Client: The target is a BppU N-terminal domain-containing protein from a Gammaproteobacteria bacterium.

Target sequence: MASCAEEIHVGDIGTVFRIALTDCDVAVDLTGATTLEIIFLKPDATSVTKTATLFGVATDGVIQYSTIADDLDTAGIWKMQAKITLPTGTWSSDVEKFRVYTNLV

Starting nanobody: QVQLQESGGGLVQAGGSLRLSCVASGRGYRIDYAVWFRQAPGKERKFVAAIDDGVTNYAESVKGRFTISRDNAKNTVHLQMNSLKPEDTAVYYCHSLLDYDLEGYWGKGTQVTVSS

Here is the predicted structure of the unmutated complex.
């Protein structure tokens, strides 16, 4: 996963976070998943868990979350990790970092 | 194996200063992200300060008095605590993420006691 173009700012709404789950470069099949979650770790070390949705088909192994008001409330370095519950067990993605910037005004 | 070790705690008079250190040892680990937490007796562990890639964040109660910094050459994170108050008395823990897991690693803690 890479965010390669836009800086994210405090208070942004509709920022889409996508996480691809792979096992040795093979997409994890999300068919039958009972939970799809993205855990966000804020710069002050508090965590928030958000319910994610599939992006594309379940066999692609991609989940996403689009931010709403008050989600992006802290400037600094954030971390995120997907957590998936499948009938076969639980899966976690690698931890990804992203930066949230303050607004000019 | 990666281990975090805090040092620099002790007993100090109110208004005094202490400098805490957190050292990571182990194969290939570098402290990029580190958080100081503190826990007073009978209370939950509370956020104090964080540093990640040079970006710092502080709890409001310590802002202006505490400074977190990283010494890349020694793979060490420091917490400079100035103008200490009795309410700063706590066990201070260093926390850092390792590998690709949000649980990360914790040190054993160092006691800071600020007397009136």
């Amino acid at each position: 996963m890479a965010s390669c173009a836009e800086e994210i700012h405090v208070g942004d709404i509709g920022t889409v976070f996508r996480i691809a789950l792979t096992d040795c470069d093979v997409a994890v099949d999300l068919t039958g998943a009972t939970t799809l979650e993205i855990i966000f770790l804020k710069p002050d070390a508090t965590s928030v868990t958000k319910t994610a949705t599939l992006f594309g088909v379940a066999t692609d192994g991609v989940i996403q979350y689009s931010t709403i008001a008050d989600d992006l409330d802290t400037a600094g370095i954030w971390k995120m990790q997907a957590k998936i519950t499948l009938p076969t067990g639980t899966w976690s993605s690698d931890v990804e970092k992203f930066r949230v910037y303050t607004n000019l005004v | 194996q990666v281990q975090l070790q805090e040092s620099g705690g002790g007993l100090v008079q109110a208004g005094g200063s202490l400098r805490l250190s957190c050292v990571a040892s182990g194969r290939g680990y570098r402290i990029d992200y580190a958080v100081w937490f503190r826990q007073a007796p009978g209370k939950e562990r509370k956020f104090v300060a964080a540093i990640d890639d040079g970006v710092t964040n502080y709890a409001e109660s310590v802002k202006g008095r505490f400074t977190i910094s990283r010494d890349n050459a020694k793979n060490t994170v420091h917490l400079q605590m100035n103008s200490l108050k009795p309410e700063d008395t706590a066990v201070y823990y260093c926390h850092s993420l390792l590998d690709y897991d949000l649980e990360g690693y914790w040190g054993k803690g160092t006691q800071v006691t600020v007397s009136s």

Consultant: All the structures and binding effects here are computed estimates, which only experiments could confirm.

Client: Numbering straight along each chain, what do Asn57Tyr and Leu97Tyr do to the nanobody?

Consultant: Predicted binding is much weaker. Asn57 in CDR2 rests on the target's Pro43, and Leu97 in CDR3 on its Lys79. With tyrosines there, no reliable binding pose emerges. The rings may be too bulky, though either could be responsible.

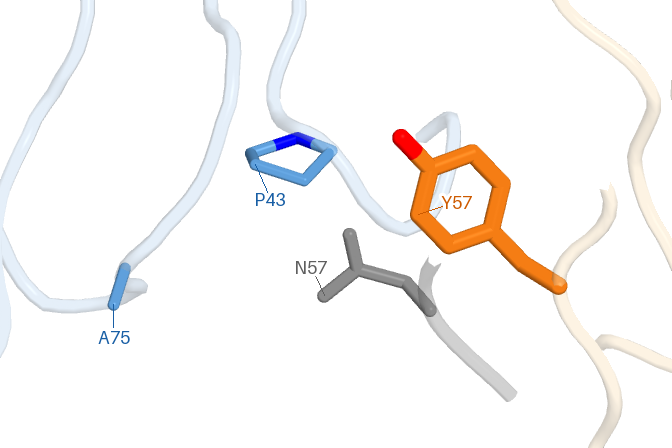
Asn57Tyr near target Pro43 and Ala75, with the old side chain gray, the new one orange and target residues blue. Here and below, any dashes link polar atoms that lie close in one sampled model; the discussion ignores those that don't recur across predictions.

Client: What about Tyr33Leu with Leu102Ala?

Consultant: That mutant comes out behind the start in the prediction. Tyr33 in CDR1 lies against target Lys79, while Leu102 in CDR3 covers target Ile39, Leu41, Gln81 and Val95. The mutant's placement is uncertain, but alanine probably leaves that largely hydrophobic patch underfilled.

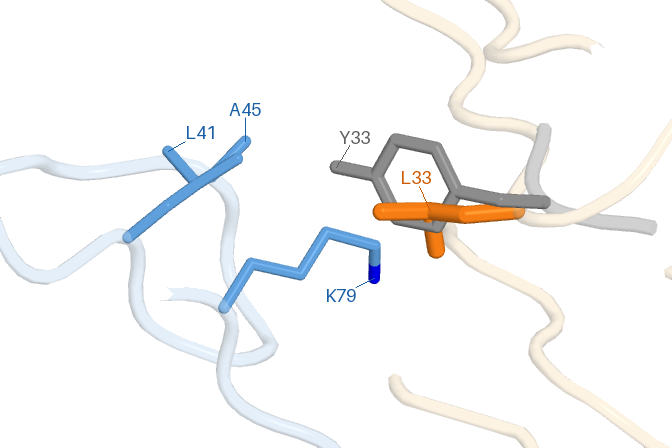
Tyr33Leu, laid onto the earlier pose, near target Leu41, Ala45 and Lys79.

Client: And Asp52Asn with Leu102Asn?

Consultant: The pair is predicted to be very harmful. Asp52 in CDR2 touches target Ile77 and forms salt bridges with Lys79 and Lys97. Asparagine removes that charge and, at 102, offers a polar group to a greasy patch. Either might explain why the mutant finds no convincing pose.

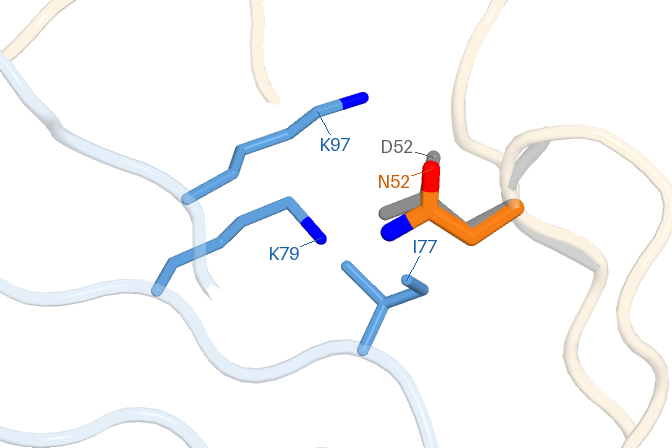
Asp52Asn, laid onto the earlier pose, near target Ile77, Lys79 and Lys97.

Client: How do Leu97Pro and Tyr100Glu fare?

Consultant: They fall far behind in the prediction, with no trustworthy pose. Tyr100 in CDR3 hydrogen-bonds through its backbone to target Gln81 and packs against Asp94, which could repel a glutamate. Proline at 97 might also distort the loop.

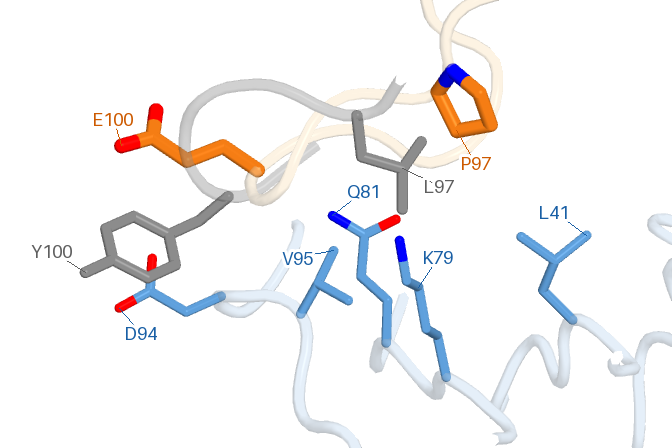
Tyr100Glu and Leu97Pro with target Leu41, Lys79, Gln81, Asp94 and Val95.

Client: Suppose the changes are Tyr33His and Asp52Ser.

Consultant: Predicted binding is far weaker, and the model cannot place the mutant reliably. Serine cannot keep Asp52's salt bridges to the target lysines, and histidine offers Lys79 a smaller ring. Losing the acid is a plausible cause, but it isn't tested alone.

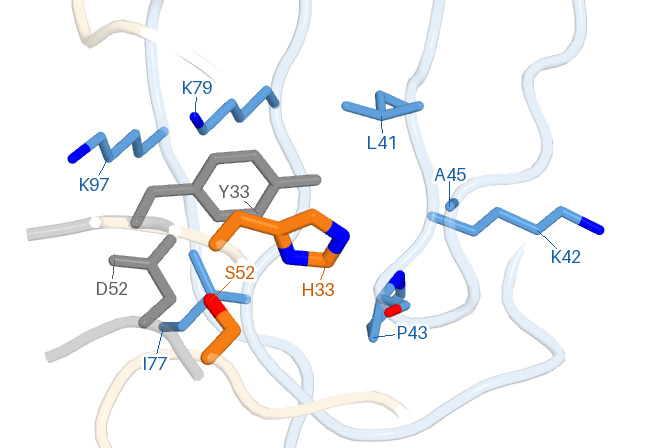
Asp52Ser and Tyr33His with target residues including Ile77, Lys79 and Lys97.

Client: What happens with Ala34Gly and Asp99Ser?

Consultant: Predicted binding is stronger, making this the best design so far. Position 34 in CDR1 has no lasting target contact before or after. In CDR3, Asp99 has none either, but Ser99 makes a backbone-to-backbone hydrogen bond with target Val95. The loop may settle closer, although the glycine could contribute.

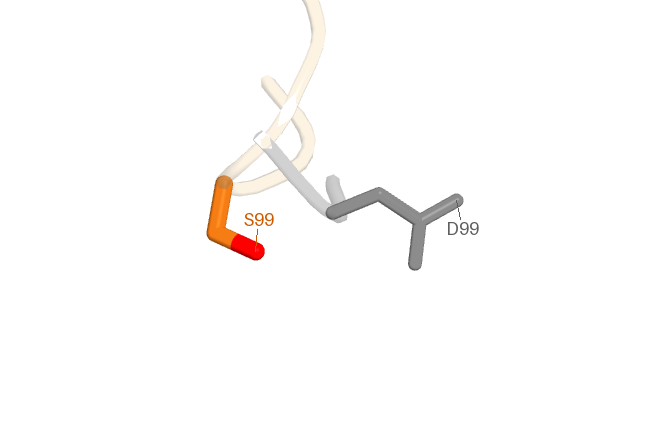
Asp99Ser, with no target residue near enough to be drawn.

Client: On that design, what about Leu97Gln and Leu102Val?

Consultant: Together they are predicted to be very harmful, leaving no dependable pose. Leu97 now lies against target Leu41 and Lys79, and Leu102 still covers the patch around Ile39 and Val95. Glutamine is polar and valine shorter, so both may weaken hydrophobic packing.

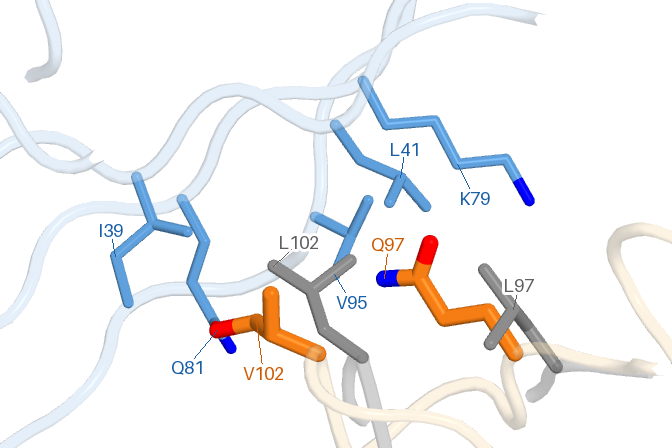
Leu102Val and Leu97Gln with target Ile39, Leu41, Lys79, Gln81 and Val95.

Client: And Asp52Glu with Asn57Val?

Consultant: This mutant comes out ahead in the prediction, and both changes are kept. Glu52 preserves the salt bridges and the Ile77 contact, and adds packing against target Lys97, presumably through its extra length. Val57 stays on target Pro43, a suitable nonpolar partner, while giving up asparagine's hydrogen bond to the Ala75 backbone.

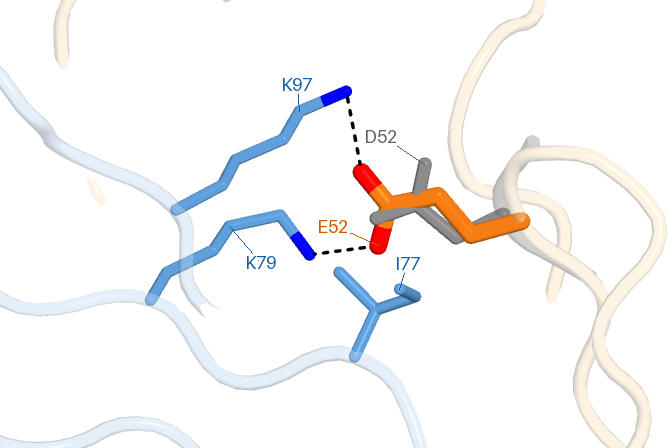
Asp52Glu with target Ile77, Lys79 and Lys97.

Client: What if Tyr33Glu is combined with Glu52Asp?

Consultant: Predicted binding is much weaker. Tyr33 hydrogen-bonds to the backbone of target Pro43 and Ala45 and packs against Lys79, whereas Glu33 only grazes Lys79. Asp52 keeps its salt bridges but stops packing on target Lys97. The binder's Asp32 also loses its bridge to Lys97, and Val57 leaves Pro43. Extra negative charge seems a poor substitute for the tyrosine's fit.

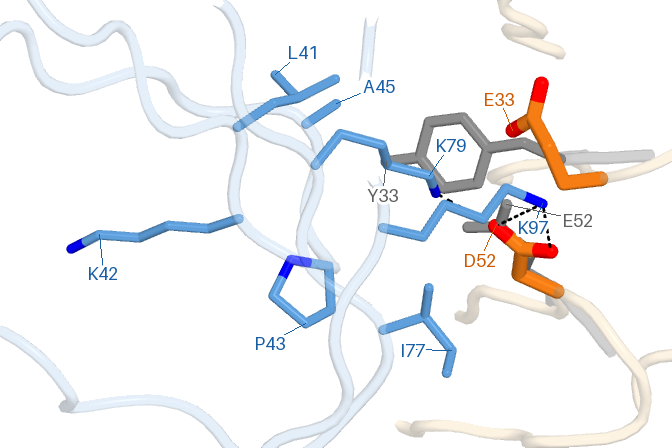
Glu52Asp and Tyr33Glu with target residues including Pro43, Ala45, Lys79 and Lys97.

Client: How about Val35Gly and Asp101Glu?

Consultant: They are predicted to be helpful and join the best design so far. Position 35 in CDR1 makes no persistent contact either way. Asp101 in CDR3 brushes target Val95, and Glu101 also brushes Leu41 and Lys79. Elsewhere, the binder's Phe37 gains packing on target Asp44, and Ser99 a hydrogen bond to Lys97. Tyr33 loses its Ala45 bond and Lys79 packing, and Glu52 its Lys97 packing. The interface shifts, with no clear single cause for the gain.

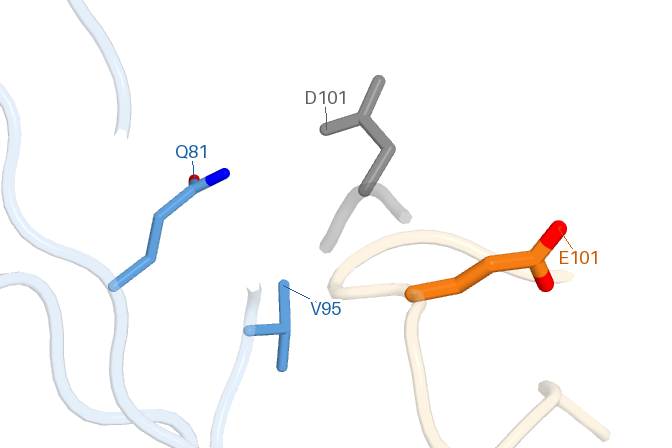
Asp101Glu with target Gln81 and Val95.

Client: What do Tyr33His and Tyr100Asn do?

Consultant: They come out behind in the prediction. Tyr33 packs on target Pro43 and hydrogen-bonds to its backbone, but histidine only skims Pro43 and Lys79. Phe37 also loses target Asp44. Position 100 touches Val95 lightly in both versions, so the shorter reach at 33 is the likelier explanation.

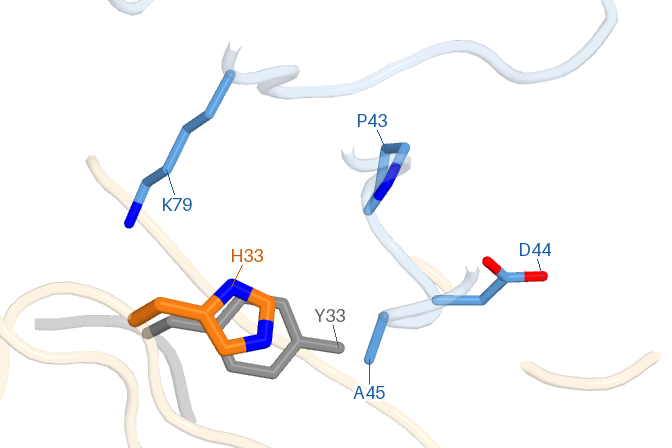
Tyr33His with target Pro43, Asp44, Ala45 and Lys79.

Client: And Leu98Lys with Tyr100Phe?

Consultant: The pair is predicted to be harmless, with no clear gain, and isn't kept. In CDR3, Leu98's faint contact with target Lys79 becomes a backbone hydrogen bond from Lys98. Phe100 packs on target Val95 and Lys97, where tyrosine only brushes Val95. Added contacts need not improve a prediction.

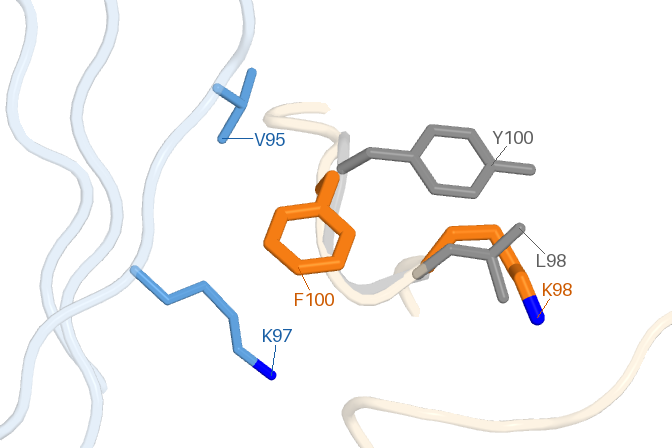
Tyr100Phe and Leu98Lys with target Val95 and Lys97.

Client: What about Leu98Trp and Leu102Ile?

Consultant: Predicted binding is weaker. Trp98 loses even leucine's light touch on target Lys79. Ile102 keeps target Leu41, Gln81 and Val95 but misses Ile39 and Lys79. Since isoleucine is just as greasy, leucine's shape probably matters here.

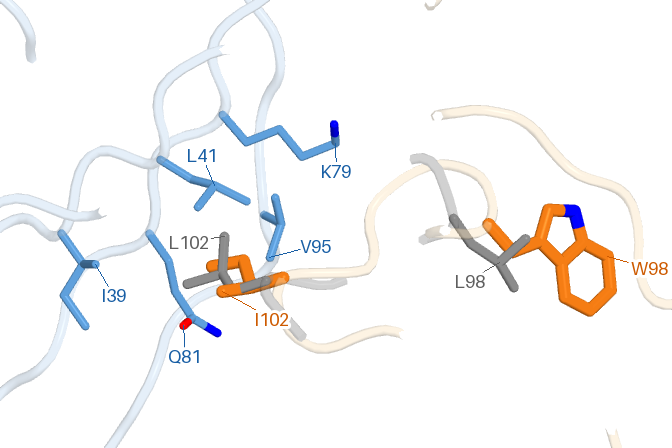
Leu102Ile and Leu98Trp with target Ile39, Leu41, Lys79, Gln81 and Val95.

Client: How does Val55Ile with Glu103Tyr turn out?

Consultant: It is predicted to be harmful. Position 55 in CDR2 sits against target Ile77 and Arg99 with either side chain, and position 103 in CDR3 makes no lasting contact in either form. The contacts don't explain this loss.

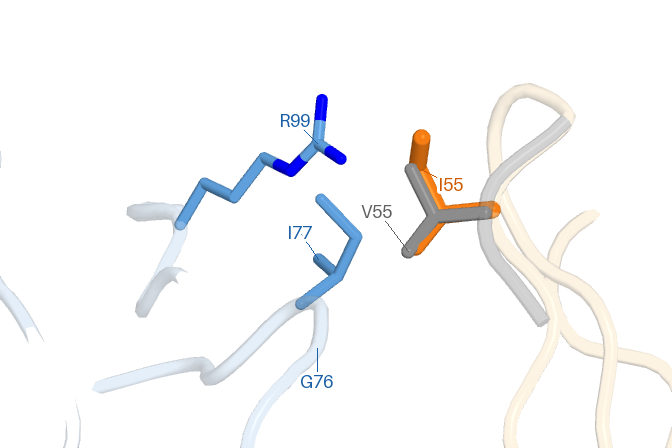
Val55Ile with target Gly76, Ile77 and Arg99.

Client: And Asp32Gly with Leu97Ala?

Consultant: This mutant comes out ahead in the prediction and becomes the best design so far. Neither Asp32 nor Gly32 in CDR1 holds a steady contact here. Leu97 by now only grazes target Leu41 and Lys79, and Ala97 grazes just Lys79. No new contact accounts for the gain, though smaller residues may let the loops settle more easily.

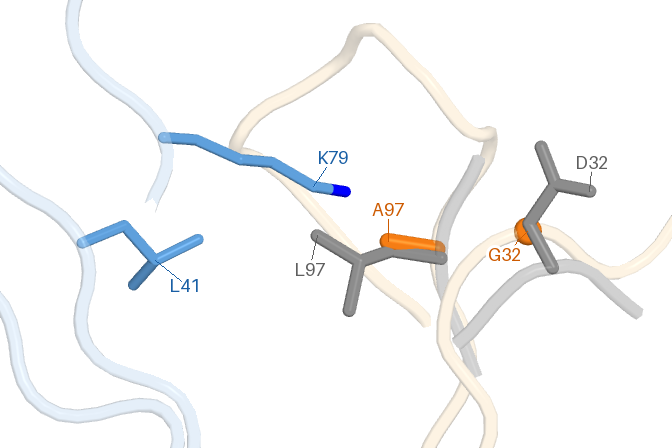
Leu97Ala and Asp32Gly with target Leu41 and Lys79.

Client: What happens with Val55Glu and Tyr100Phe?

Consultant: Predicted binding is far weaker, with no credible pose. Val55 packs on target Ile77 and Arg99, and Tyr100 now on Val95 and Lys97. Phe100 was tolerated in an earlier pairing, so suspicion falls on Glu55. A charge against Ile77 may cost more than the nearby arginine can repay.

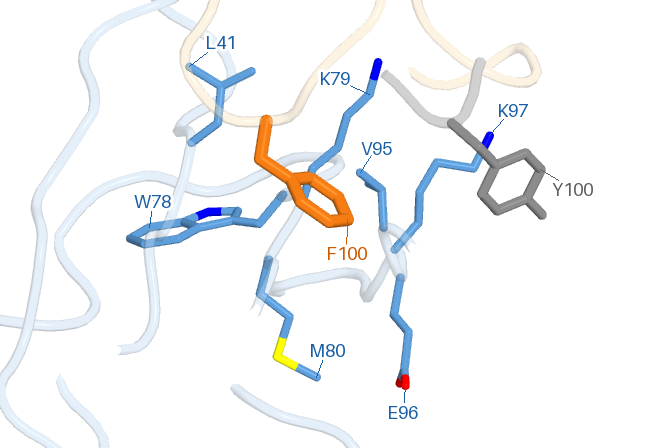
Tyr100Phe, laid onto the earlier pose, with target residues including Lys79, Val95 and Lys97.

Client: What about Val57Asn and Ser99Asp?

Consultant: Restoring these starting residues is predicted to be harmful. Asn57 keeps target Pro43 and regains the Ala75 backbone bond. Asp99 packs on target Lys97 and forms a salt bridge with it, replacing serine's hydrogen bonds to Lys97 and, through its backbone, Lys79. Phe37 loses target Asp44 too. The new polar contacts apparently don't make up for those losses.

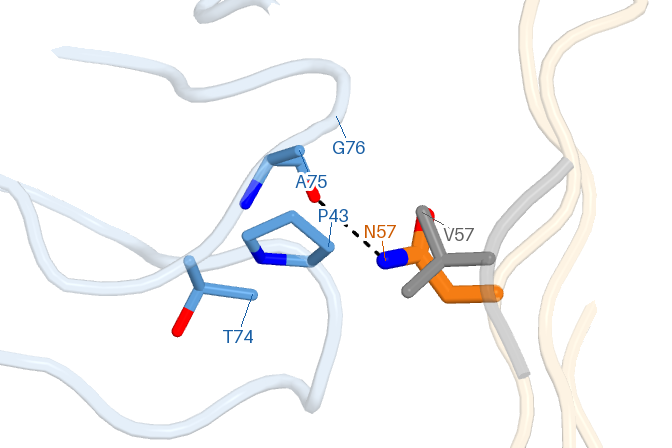
Val57Asn with target Pro43, Thr74, Ala75 and Gly76.

Client: And Glu52Asp with Asp53Gln?

Consultant: That mutant lands far behind in the prediction. Asp52 keeps target Ile77 and the bridge to Lys97 but loses the one to Lys79. Next door in CDR2, Asp53's bridge to Lys97 gives way to glutamine's faint contacts with Ile77 and Lys97. Ser99 also loses its backbone bond to Lys79, and Tyr100 its packing on Lys97. Weakening the acidic pair probably loosens CDR3 as well.

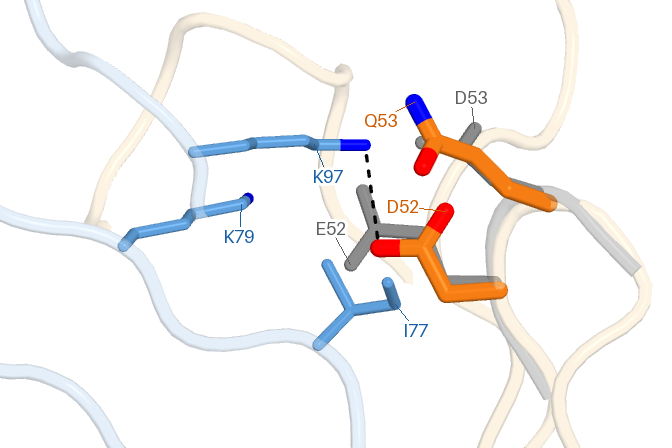
Glu52Asp and Asp53Gln with target Ile77, Lys79 and Lys97.

Client: Which design is best overall?

Consultant: The one carrying Asp32Gly, Ala34Gly, Val35Gly, Asp52Glu, Asn57Val, Leu97Ala, Asp99Ser and Asp101Glu. Its predicted binding is much stronger than the start's, and its interface is modelled with confidence.

Final sequence: QVQLQESGGGLVQAGGSLRLSCVASGRGYRIGYGGWFRQAPGKERKFVAAIEDGVTVYAESVKGRFTISRDNAKNTVHLQMNSLKPEDTAVYYCHSALSYELEGYWGKGTQVTVSS

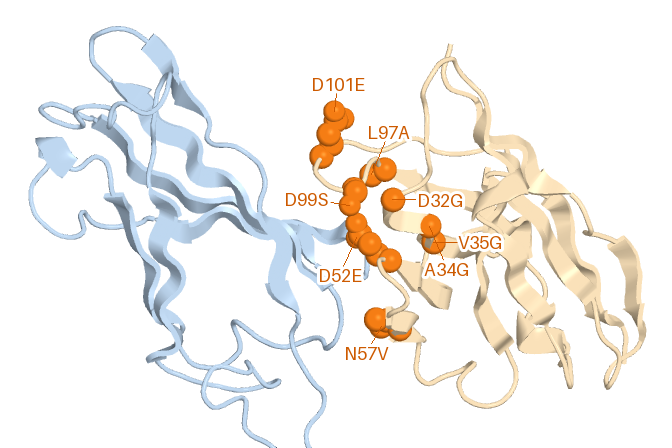
The whole final complex, with the target pale blue, the binder pale orange and side chains that differ from the start as orange spheres.

Client: So what does this target want from a binder?

Consultant: The predictions favor acids facing its Lys79 and Lys97, with glutamate at binder position 52 and aspartate at 53. They favor leucine at 102 on the patch formed by target Ile39, Leu41, Gln81 and Val95, and valine at 55 against Ile77 and Arg99. The target's Pro43 to Ala45 stretch is met by the binder's Tyr33, Val57 and framework Phe37 and Phe47.

In CDR3, the backbone at 98, 99 and 101 hydrogen-bonds to target Lys79, while Ser99 bonds to Lys97 and an aromatic ring at 100 covers Val95 and Lys97. Small residues at 32, 34, 35 and 97 accompany predicted gains.

The predictions argue against removing the acids at 52 and 53, replacing Leu102 or Tyr33, putting a charge at 55, or placing tyrosine, proline or glutamine at 97. Because every mutant pairs its changes, each single-position preference remains an inference.